# A minibinder against an HRDC domain-containing protein

The binder covers a largely helical surface on an HRDC domain-containing protein from unclassified Acidiphilium. Methionine, valine and alanine side chains form a nonpolar patch there, bordered by charged and polar residues and an acidic C-terminal tail.

Target sequence, possibly a single domain of the protein: MAFRRDQATRTATAAVAKKAERIELGKSDAQLFAMLKAERAYLAKSQNLPAYVIFTDETLAAIAKARPHSLSDLGSIPGMGTTKIERYGMNVIDVVMAFEQPDDIGDSVE

Starting minibinder, 76 residues: QDRIIRLIIRIIQYIIDLLEQGGDEDDEEERFIIRAIIRLAARIFRRYARRASPAELRKLRELVRRLMRFLRRFAQ

Predicted starting complex, target first:
């Protein structure tokens, strides 16, 4: 696990490369990330707060990869403390569930 | 279920408001996001139209049409 020391060889472009690595998402994850960014903007606007106070991009990317389906799933995501879960948890879950809507109503079958 | 449709309408409306304010949406990533949301909205419309109220369906249809018009402006 010494690979974290290679940042020294990337110093000048490291910030750009590191950001690209953090933001690099598969096509499907990028779509969910986009929906999460839109909902964050809505929440920020409705509360007159900067967007990063709601969630950072890194937190939204982690959500997009993890696809949490319940409030308890949110606890394992970096940047999701108890207060954020209480304030915004259902908004996040709603976005994920909207993104993962099945092609039919199969999840309502007994 | 109704909550999901209302959420999608809210997200699309927010994005349209940004685009109509003349934001810097020349970013290729922003165009990718808008296309993804339009595809999702169309999928939700096809799958859940019978669950939505007529007003929600009209609003969603209108919003998708406006987003499609915006994307055509960038198809240069």
């Amino acid at each position: 696990m010494a690979f974290r020391r290679d940042q020294a060889t990337r110093t000048a472009t490291a910030a750009v490369a590191k950001k690209a690595e953090r933001i690099e998402l598969g096509k499907s994850d990028a779509q969910l990330f986009a929906m999460l960014k839109a909902e964050r903007a809505y929440l920020a606007k409705s509360q007159n707060l900067p967007a990063y106070v709601i969630f950072t991009d890194e937190t939204l990317a982690a959500i997009a990869k993890a696809r949490p389906h319940s409030l308890s799933d949110l606890g394992s995501i970096p940047g999701m403390g108890t207060t954020k879960i209480e304030r915004y948890g259902m908004n996040v879950i709603d976005v994920v569930m909207a993104f993962e809507q099945p092609d039919d109503i199969g999840d309502s079958v007994e | 279920q109704d909550r999901i449709i209302r959420l999608i309408i809210r997200i699309i409306q927010y994005i349209i408001d940004l685009l109509e304010q003349g934001g810097d949406e020349d970013d290729e990533e922003e165009r990718f996001i808008i296309r993804a949301i339009i595809r999702l909205a169309a999928r939700i419309f096809r799958r859940y139209a019978r669950r939505a109220s007529p007003a929600e369906l009209r609003k969603l249809r209108e919003l998708v049409r406006r987003l499609m018009r915006f994307l055509r402006r960038f198809a240069q």

At the start, binder helix 1 lies across target M35, A38, E39, A41, Y42, D94 and V95, while helix 2 meets target K27, Q31, A34 and M35. Both reach target Q101. All structures and binding outcomes here come from computation, and none has been measured. Each candidate makes one substitution in the parent, the best design so far.

## 1. R10->K

The predicted effect of R10->K, judged against the parent, is a reduction in binding. On binder helix 1, R10 forms a salt bridge with target E39 and rests against target Y42. Lysine keeps the charge, but the candidate cannot be placed reliably on the target. Arginine's longer reach and flat guanidinium group may be what lets it serve both partners.

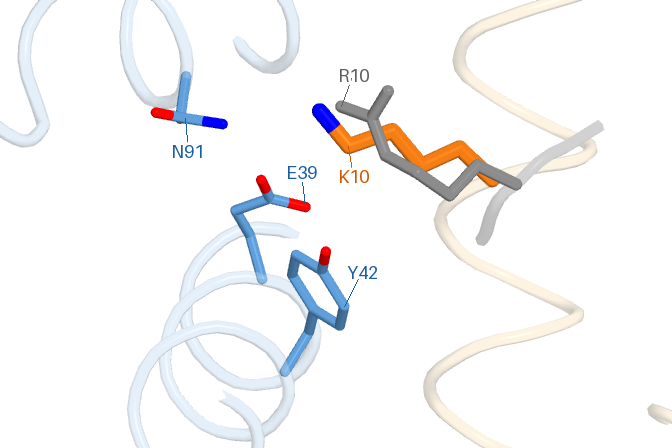
R10->K with target E39, Y42 and N91, showing the old side chain in gray, the new one in orange and target residues in blue. The close-ups each come from a single predicted structure, whose polar contacts are dashed; some don't hold up in repeat predictions, and the text doesn't count them.

## 2. I11->K

The binder carrying I11->K underperforms the parent in modelled binding. I11, on helix 1, covers target M35 and A38, and no dependable arrangement emerges with lysine. The likely cost is putting a charge against a nonpolar patch, where it must give up favorable contact with water.

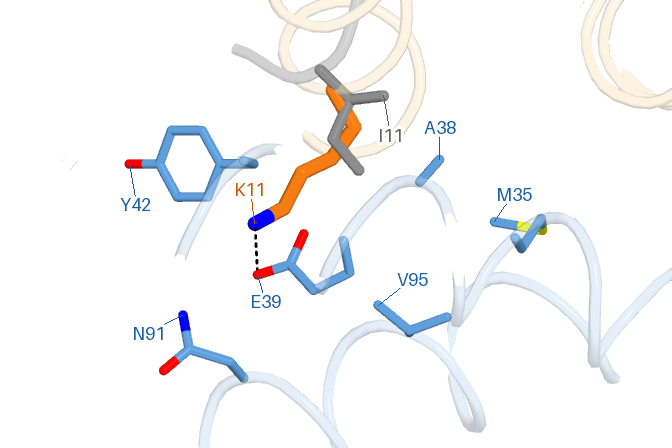
I11->K with target M35, A38, E39, Y42, N91 and V95.

## 3. R47->F

The R47->F candidate's computed affinity is lower than the parent's. R47, on helix 2, only grazes target P102 and D104, and the candidate's placement is uncertain. Such light contact explains little, although a positive charge could be drawn to the acidic tail from a distance, as a neutral ring would not be.

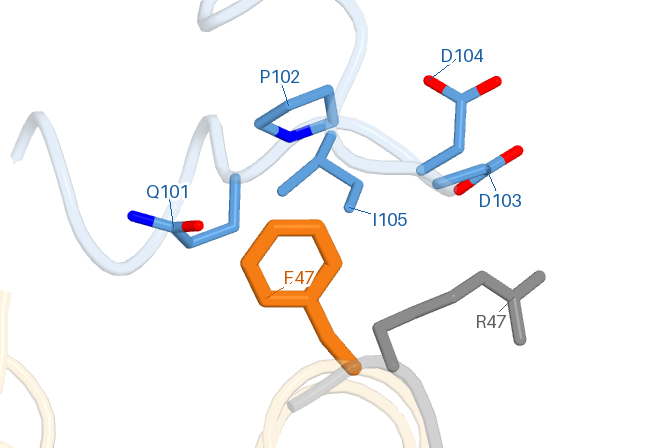
R47->F laid onto the parent's pose, with target Q101, P102, D103, D104 and I105.

## 4. I8->T

Applied to the parent, I8->T is predicted to disfavor binding. I8 on helix 1 makes marginal contact with target M35, and the new complex is poorly defined. Threonine is smaller, more polar and less suited to a helix, so it may weaken either the edge of the nonpolar interface or the binder's own fold.

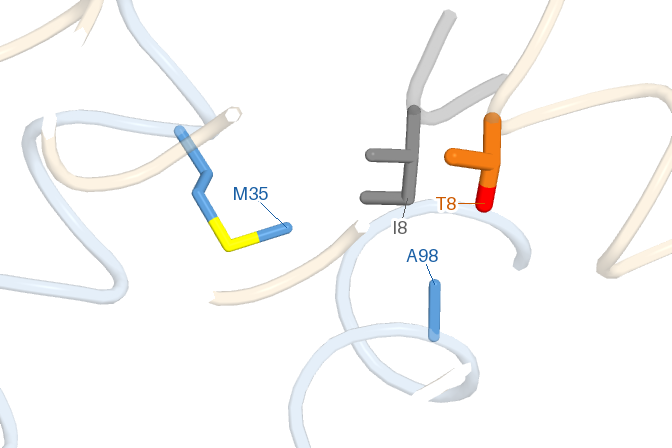
I8->T with target M35 and A98.

## 5. R3->F

The modelled effect of R3->F is weaker binding than the parent's. Near the start of helix 1, R3 lies against target D94 and forms a salt bridge with it. The candidate has no trustworthy bound position, but phenylalanine cannot pair with a carboxylate, which plausibly accounts for the loss.

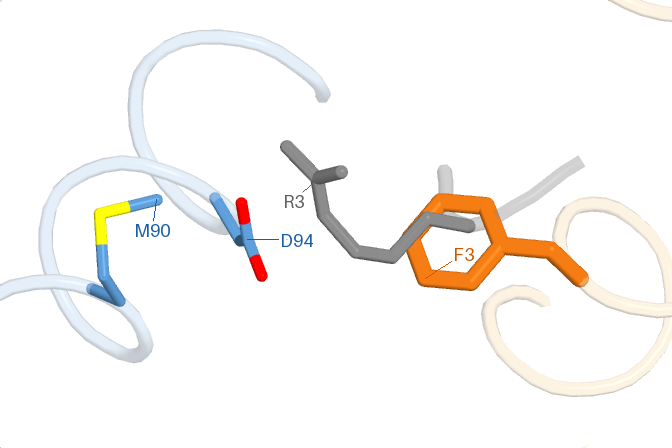
R3->F laid onto the parent's pose, with target M90 and D94.

## 6. F32->L

With F32->L, the binder roughly matches the parent in predicted binding. F32 on helix 2 leans on target K27. Leucine might offer a similar nonpolar surface to the lysine's hydrocarbon stem, though the structure is too uncertain to confirm this. With no clear gain, F32 stays.

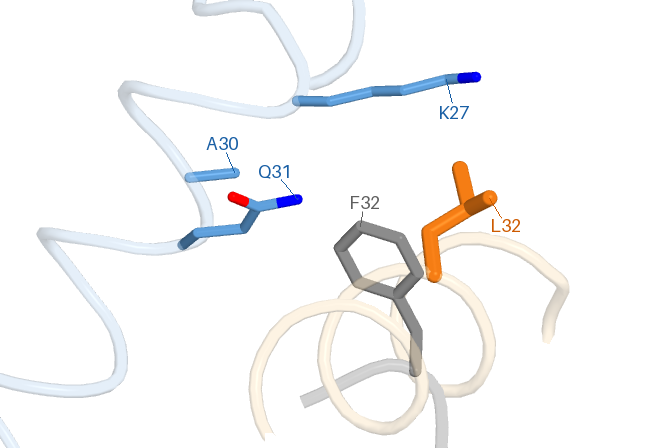
F32->L with target K27, A30 and Q31.

## 7. R47->M

The R47->M candidate's affinity is expected to be lower than the parent's. Arginine skims target P102 and D104, while methionine's contacts are unresolved. A flexible neutral side chain loses ground here just as an aromatic one does, hinting that arginine's charged, hydrogen-bonding tip matters.

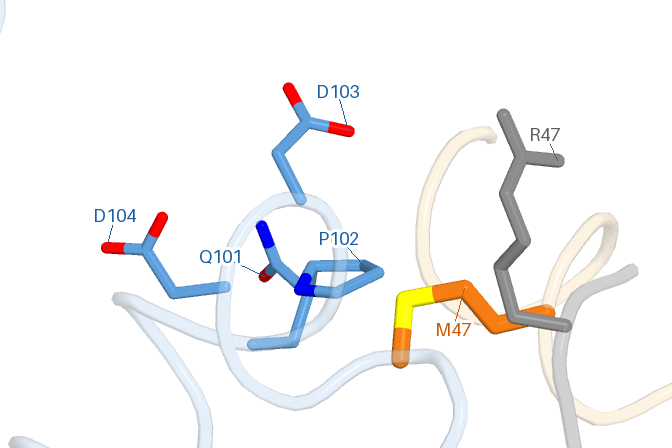
R47->M with target Q101, P102, D103 and D104.

## 8. L40->V

Applied to the parent, L40->V strongly favors computed binding. L40 on helix 2 touches target M35, and valine keeps that contact while adding target F99. The binder also shifts: its I4 meets target D94, its L7 meets target E39, and its F32 gains a backbone hydrogen bond with target Q31.

A shorter side chain that reaches more of the target suggests that leucine's bulk keeps the helix from settling. This candidate becomes the parent.

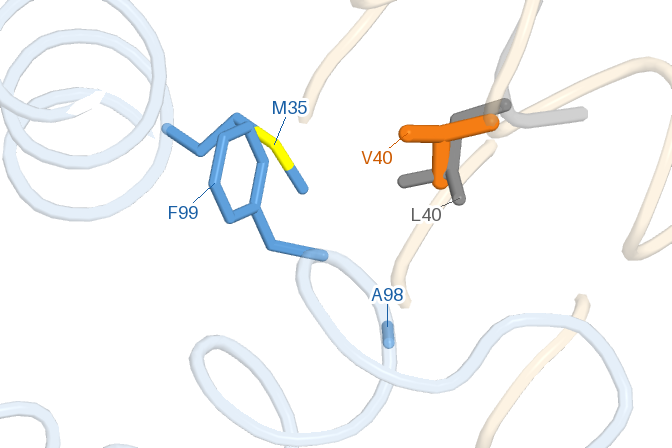
L40->V with target M35, A98 and F99.

## 9. R47->H

Judged against the new parent, R47->H brings a large reduction in predicted binding. In this parent, R47 hydrogen-bonds to the backbone of target D103 and lies along target D104 and I105. The histidine candidate finds no well-defined position. Shorter and mostly uncharged, histidine probably cannot engage the tail as arginine does, consistent with the phenylalanine and methionine results.

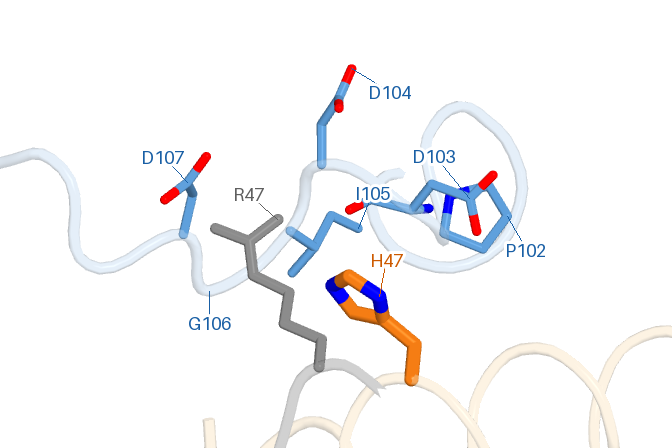
R47->H with the target stretch from P102 to D107.

## 10. I4->P

The binder carrying I4->P outperforms the parent in modelled binding. I4 rests on target D94, whereas proline makes no lasting target contact. Binder V40 gains target A98, while binder L7 loses target E39 and binder R47 loses target D104.

These exchanges do not clearly explain the gain. Proline is often tolerated in a helix's first turn, where its lack of an amide hydrogen costs little, and it may help define the start of helix 1. P4 is carried forward with V40.

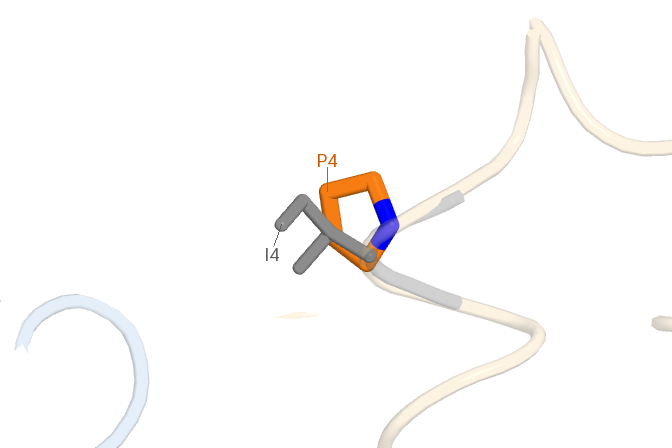
I4->P with the old binder laid onto the new pose and no target residue near enough to draw.

## 11. Y14->F

The Y14->F candidate's computed affinity is lower than the parent's. Y14 on helix 1 covers target A38 and A41, but phenylalanine sits against target A41, Y42 and K45 as the binder moves.

Binder P4 gains target A98, binder E29 forms a salt bridge with target K37, and binder F32 gains target A34. In exchange, binder I11 leaves target A38, and F32 loses both target K27 and the backbone hydrogen bond with target Q31. The tyrosine hydroxyl may favor the parent's alignment, although no hydrogen-bond partner for it is evident.

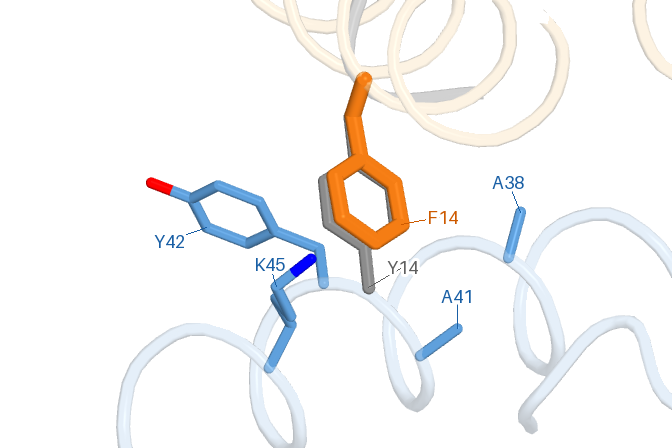
Y14->F with the old binder laid onto the new pose, beside target A38, A41, Y42 and K45.

## 12. A36->V

Applied to the parent, A36->V is predicted to disfavor binding sharply. A36 on helix 2 fits against target Q31, and the valine candidate does not dock convincingly. There may be room for only a methyl group here, and valine's branching is also less favorable in a helix.

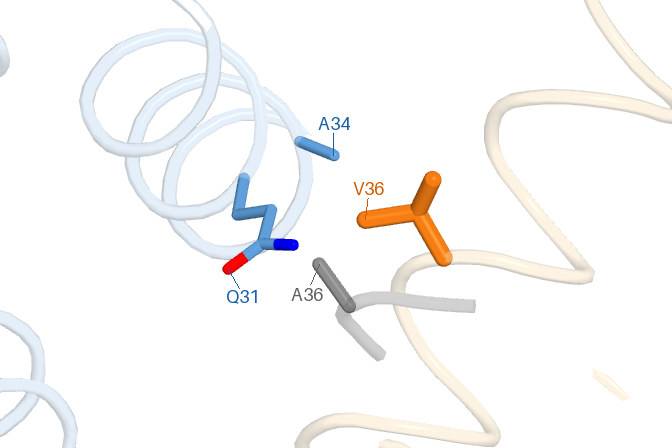
A36->V with target Q31 and A34.

## 13. L7->A

The computed effect of L7->A is a large loss of binding relative to the parent. L7 on helix 1 presses against target D94 and V95. With alanine the bound arrangement is unclear, presumably because a methyl group cannot fill the space that leucine occupies.

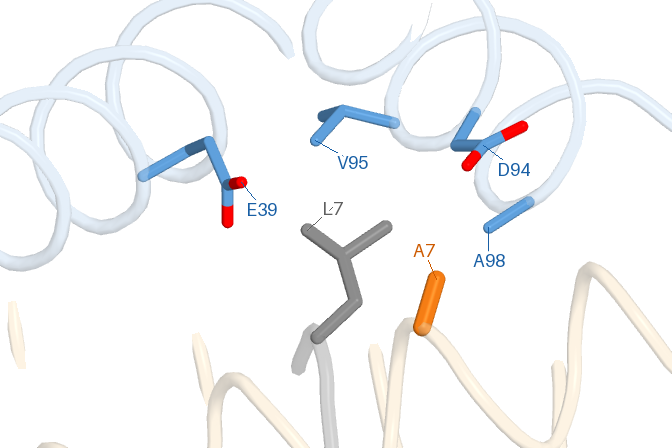
L7->A with target E39, D94, V95 and A98.

## 14. R3->L

Carrying R3->L, the binder falls far behind the parent in predicted binding. R3 still lies against target D94 and pairs with its charge, and no reliable complex emerges with leucine. Both aromatic and aliphatic replacements fare worse, which points to the salt bridge as arginine's main contribution.

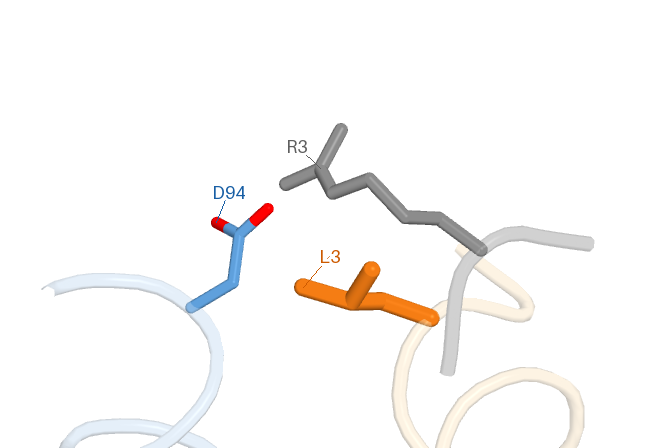
R3->L with target D94.

## 15. R39->G

The R39->G candidate's modelled affinity is far lower than the parent's. R39 on helix 2 merely brushes target Q31, and the candidate's position is unresolved, so contacts do not explain so large a drop. Glycine's flexibility could destabilize the helix next to binder V40.

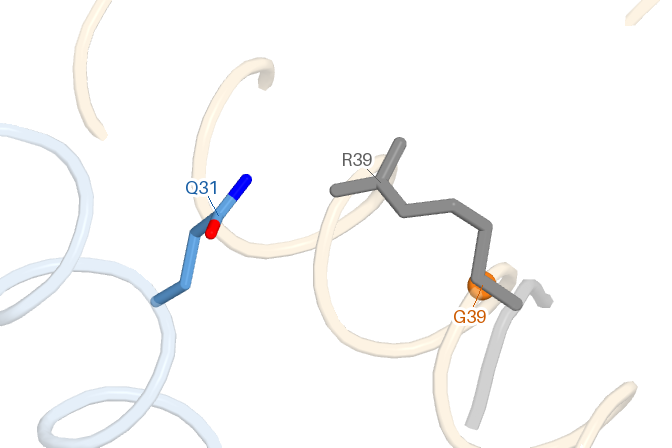
R39->G laid onto the parent's pose, with target Q31.

## 16. Y48->K

In the parent, Y48->K is expected to disfavor binding strongly. Y48 on helix 2 hydrogen-bonds to target Q101 in the starting design but has no persistent target contact in this parent. Lysine's contacts cannot be assigned. The cause may be indirect, perhaps a role for the ring in the binder's own packing.

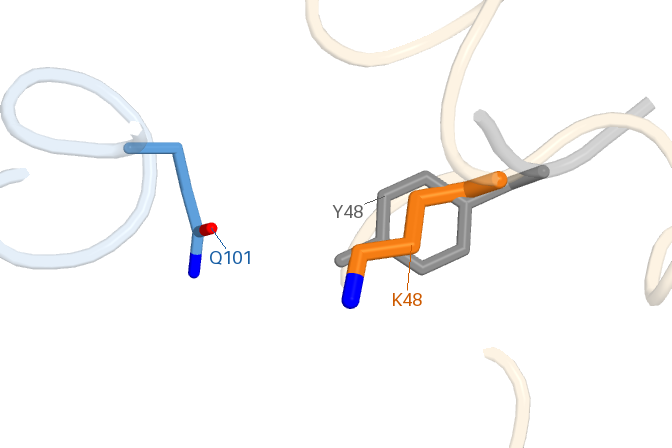
Y48->K with target Q101.

## 17. R39->Q

The predicted effect of R39->Q, judged against the parent, is a steep reduction in binding. Arginine's slight touch on target Q31 again explains little, and the new complex is uncertain. Glutamine suits helices, so flexibility alone cannot account for both substitutions here. The loss of arginine's charge or reach is a more consistent inference.

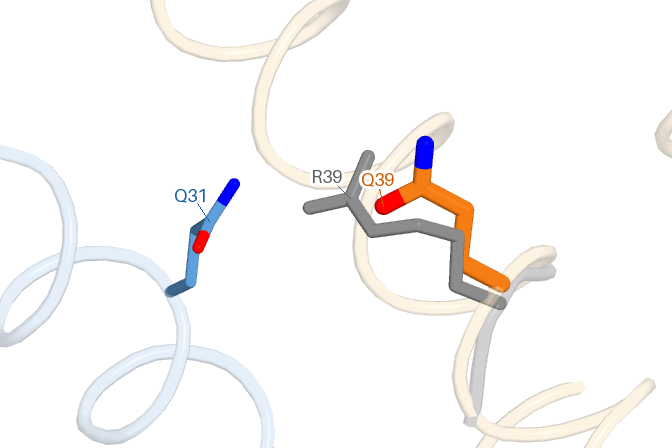
R39->Q laid onto the parent's pose, with target Q31.

## 18. L18->E

The binder carrying L18->E outperforms the parent in computed binding. Neither side chain at this helix 1 position holds a steady contact with the target, so the interface offers no direct explanation. Glutamate may suit a water-facing site better or help balance the binder's many arginines. E18 is kept.

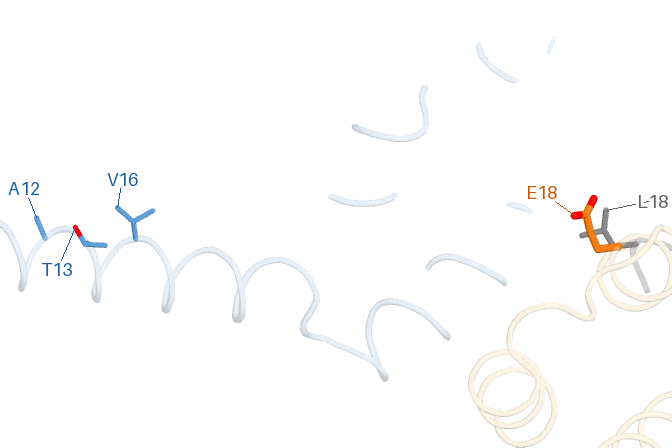
L18->E with target A12, T13 and V16.

## The resulting design

The best design combines L40->V, I4->P and L18->E. It is predicted to bind far better than the start, with a confidently modelled interface.

Final sequence: QDRPIRLIIRIIQYIIDELEQGGDEDDEEERFIIRAIIRVAARIFRRYARRASPAELRKLRELVRRLMRFLRRFAQ

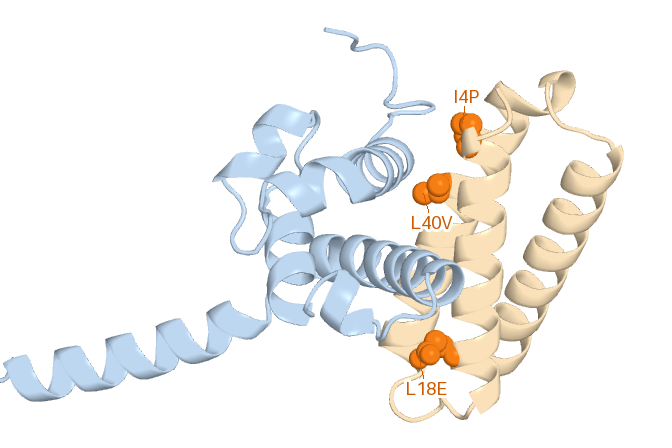
The whole final complex, with the target in pale blue, the binder in pale orange and side chains that differ from the start as orange spheres.

## What this target wants from a binder

The predictions favor a closely fitted nonpolar center. On helix 1, that means L7 against target D94 and V95, I11 over target M35 and A38, and Y14 over target A38 and A41. Helix 2 does best with compact side chains: A36 at target Q31 and V40 against target M35, A98 and F99. Nearby, binder I33 covers target A34, and binder F32 meets target K27 and Q31, although leucine does about as well there in the starting design.

Around this center, the predictions favor arginines facing acidic groups, with binder R3 paired to target D94 and binder R10 to target E39. Toward the tail, binder R47 hydrogen-bonds to the backbone of target P102, binder R43 to the backbones of target A98 and Q101, and binder R46 forms a salt bridge with target D103. I33, R43 and R46 are untested by substitution.

The modelled results argue against replacing the arginines at binder positions 3, 10 and 47, putting lysine at 11 or threonine at 8, shrinking 7, enlarging 36, or removing the hydroxyl at 14. They also favor binder P4, E18, R39 and Y48 despite little or no target contact, so a position that hardly meets the target should not be assumed free to change.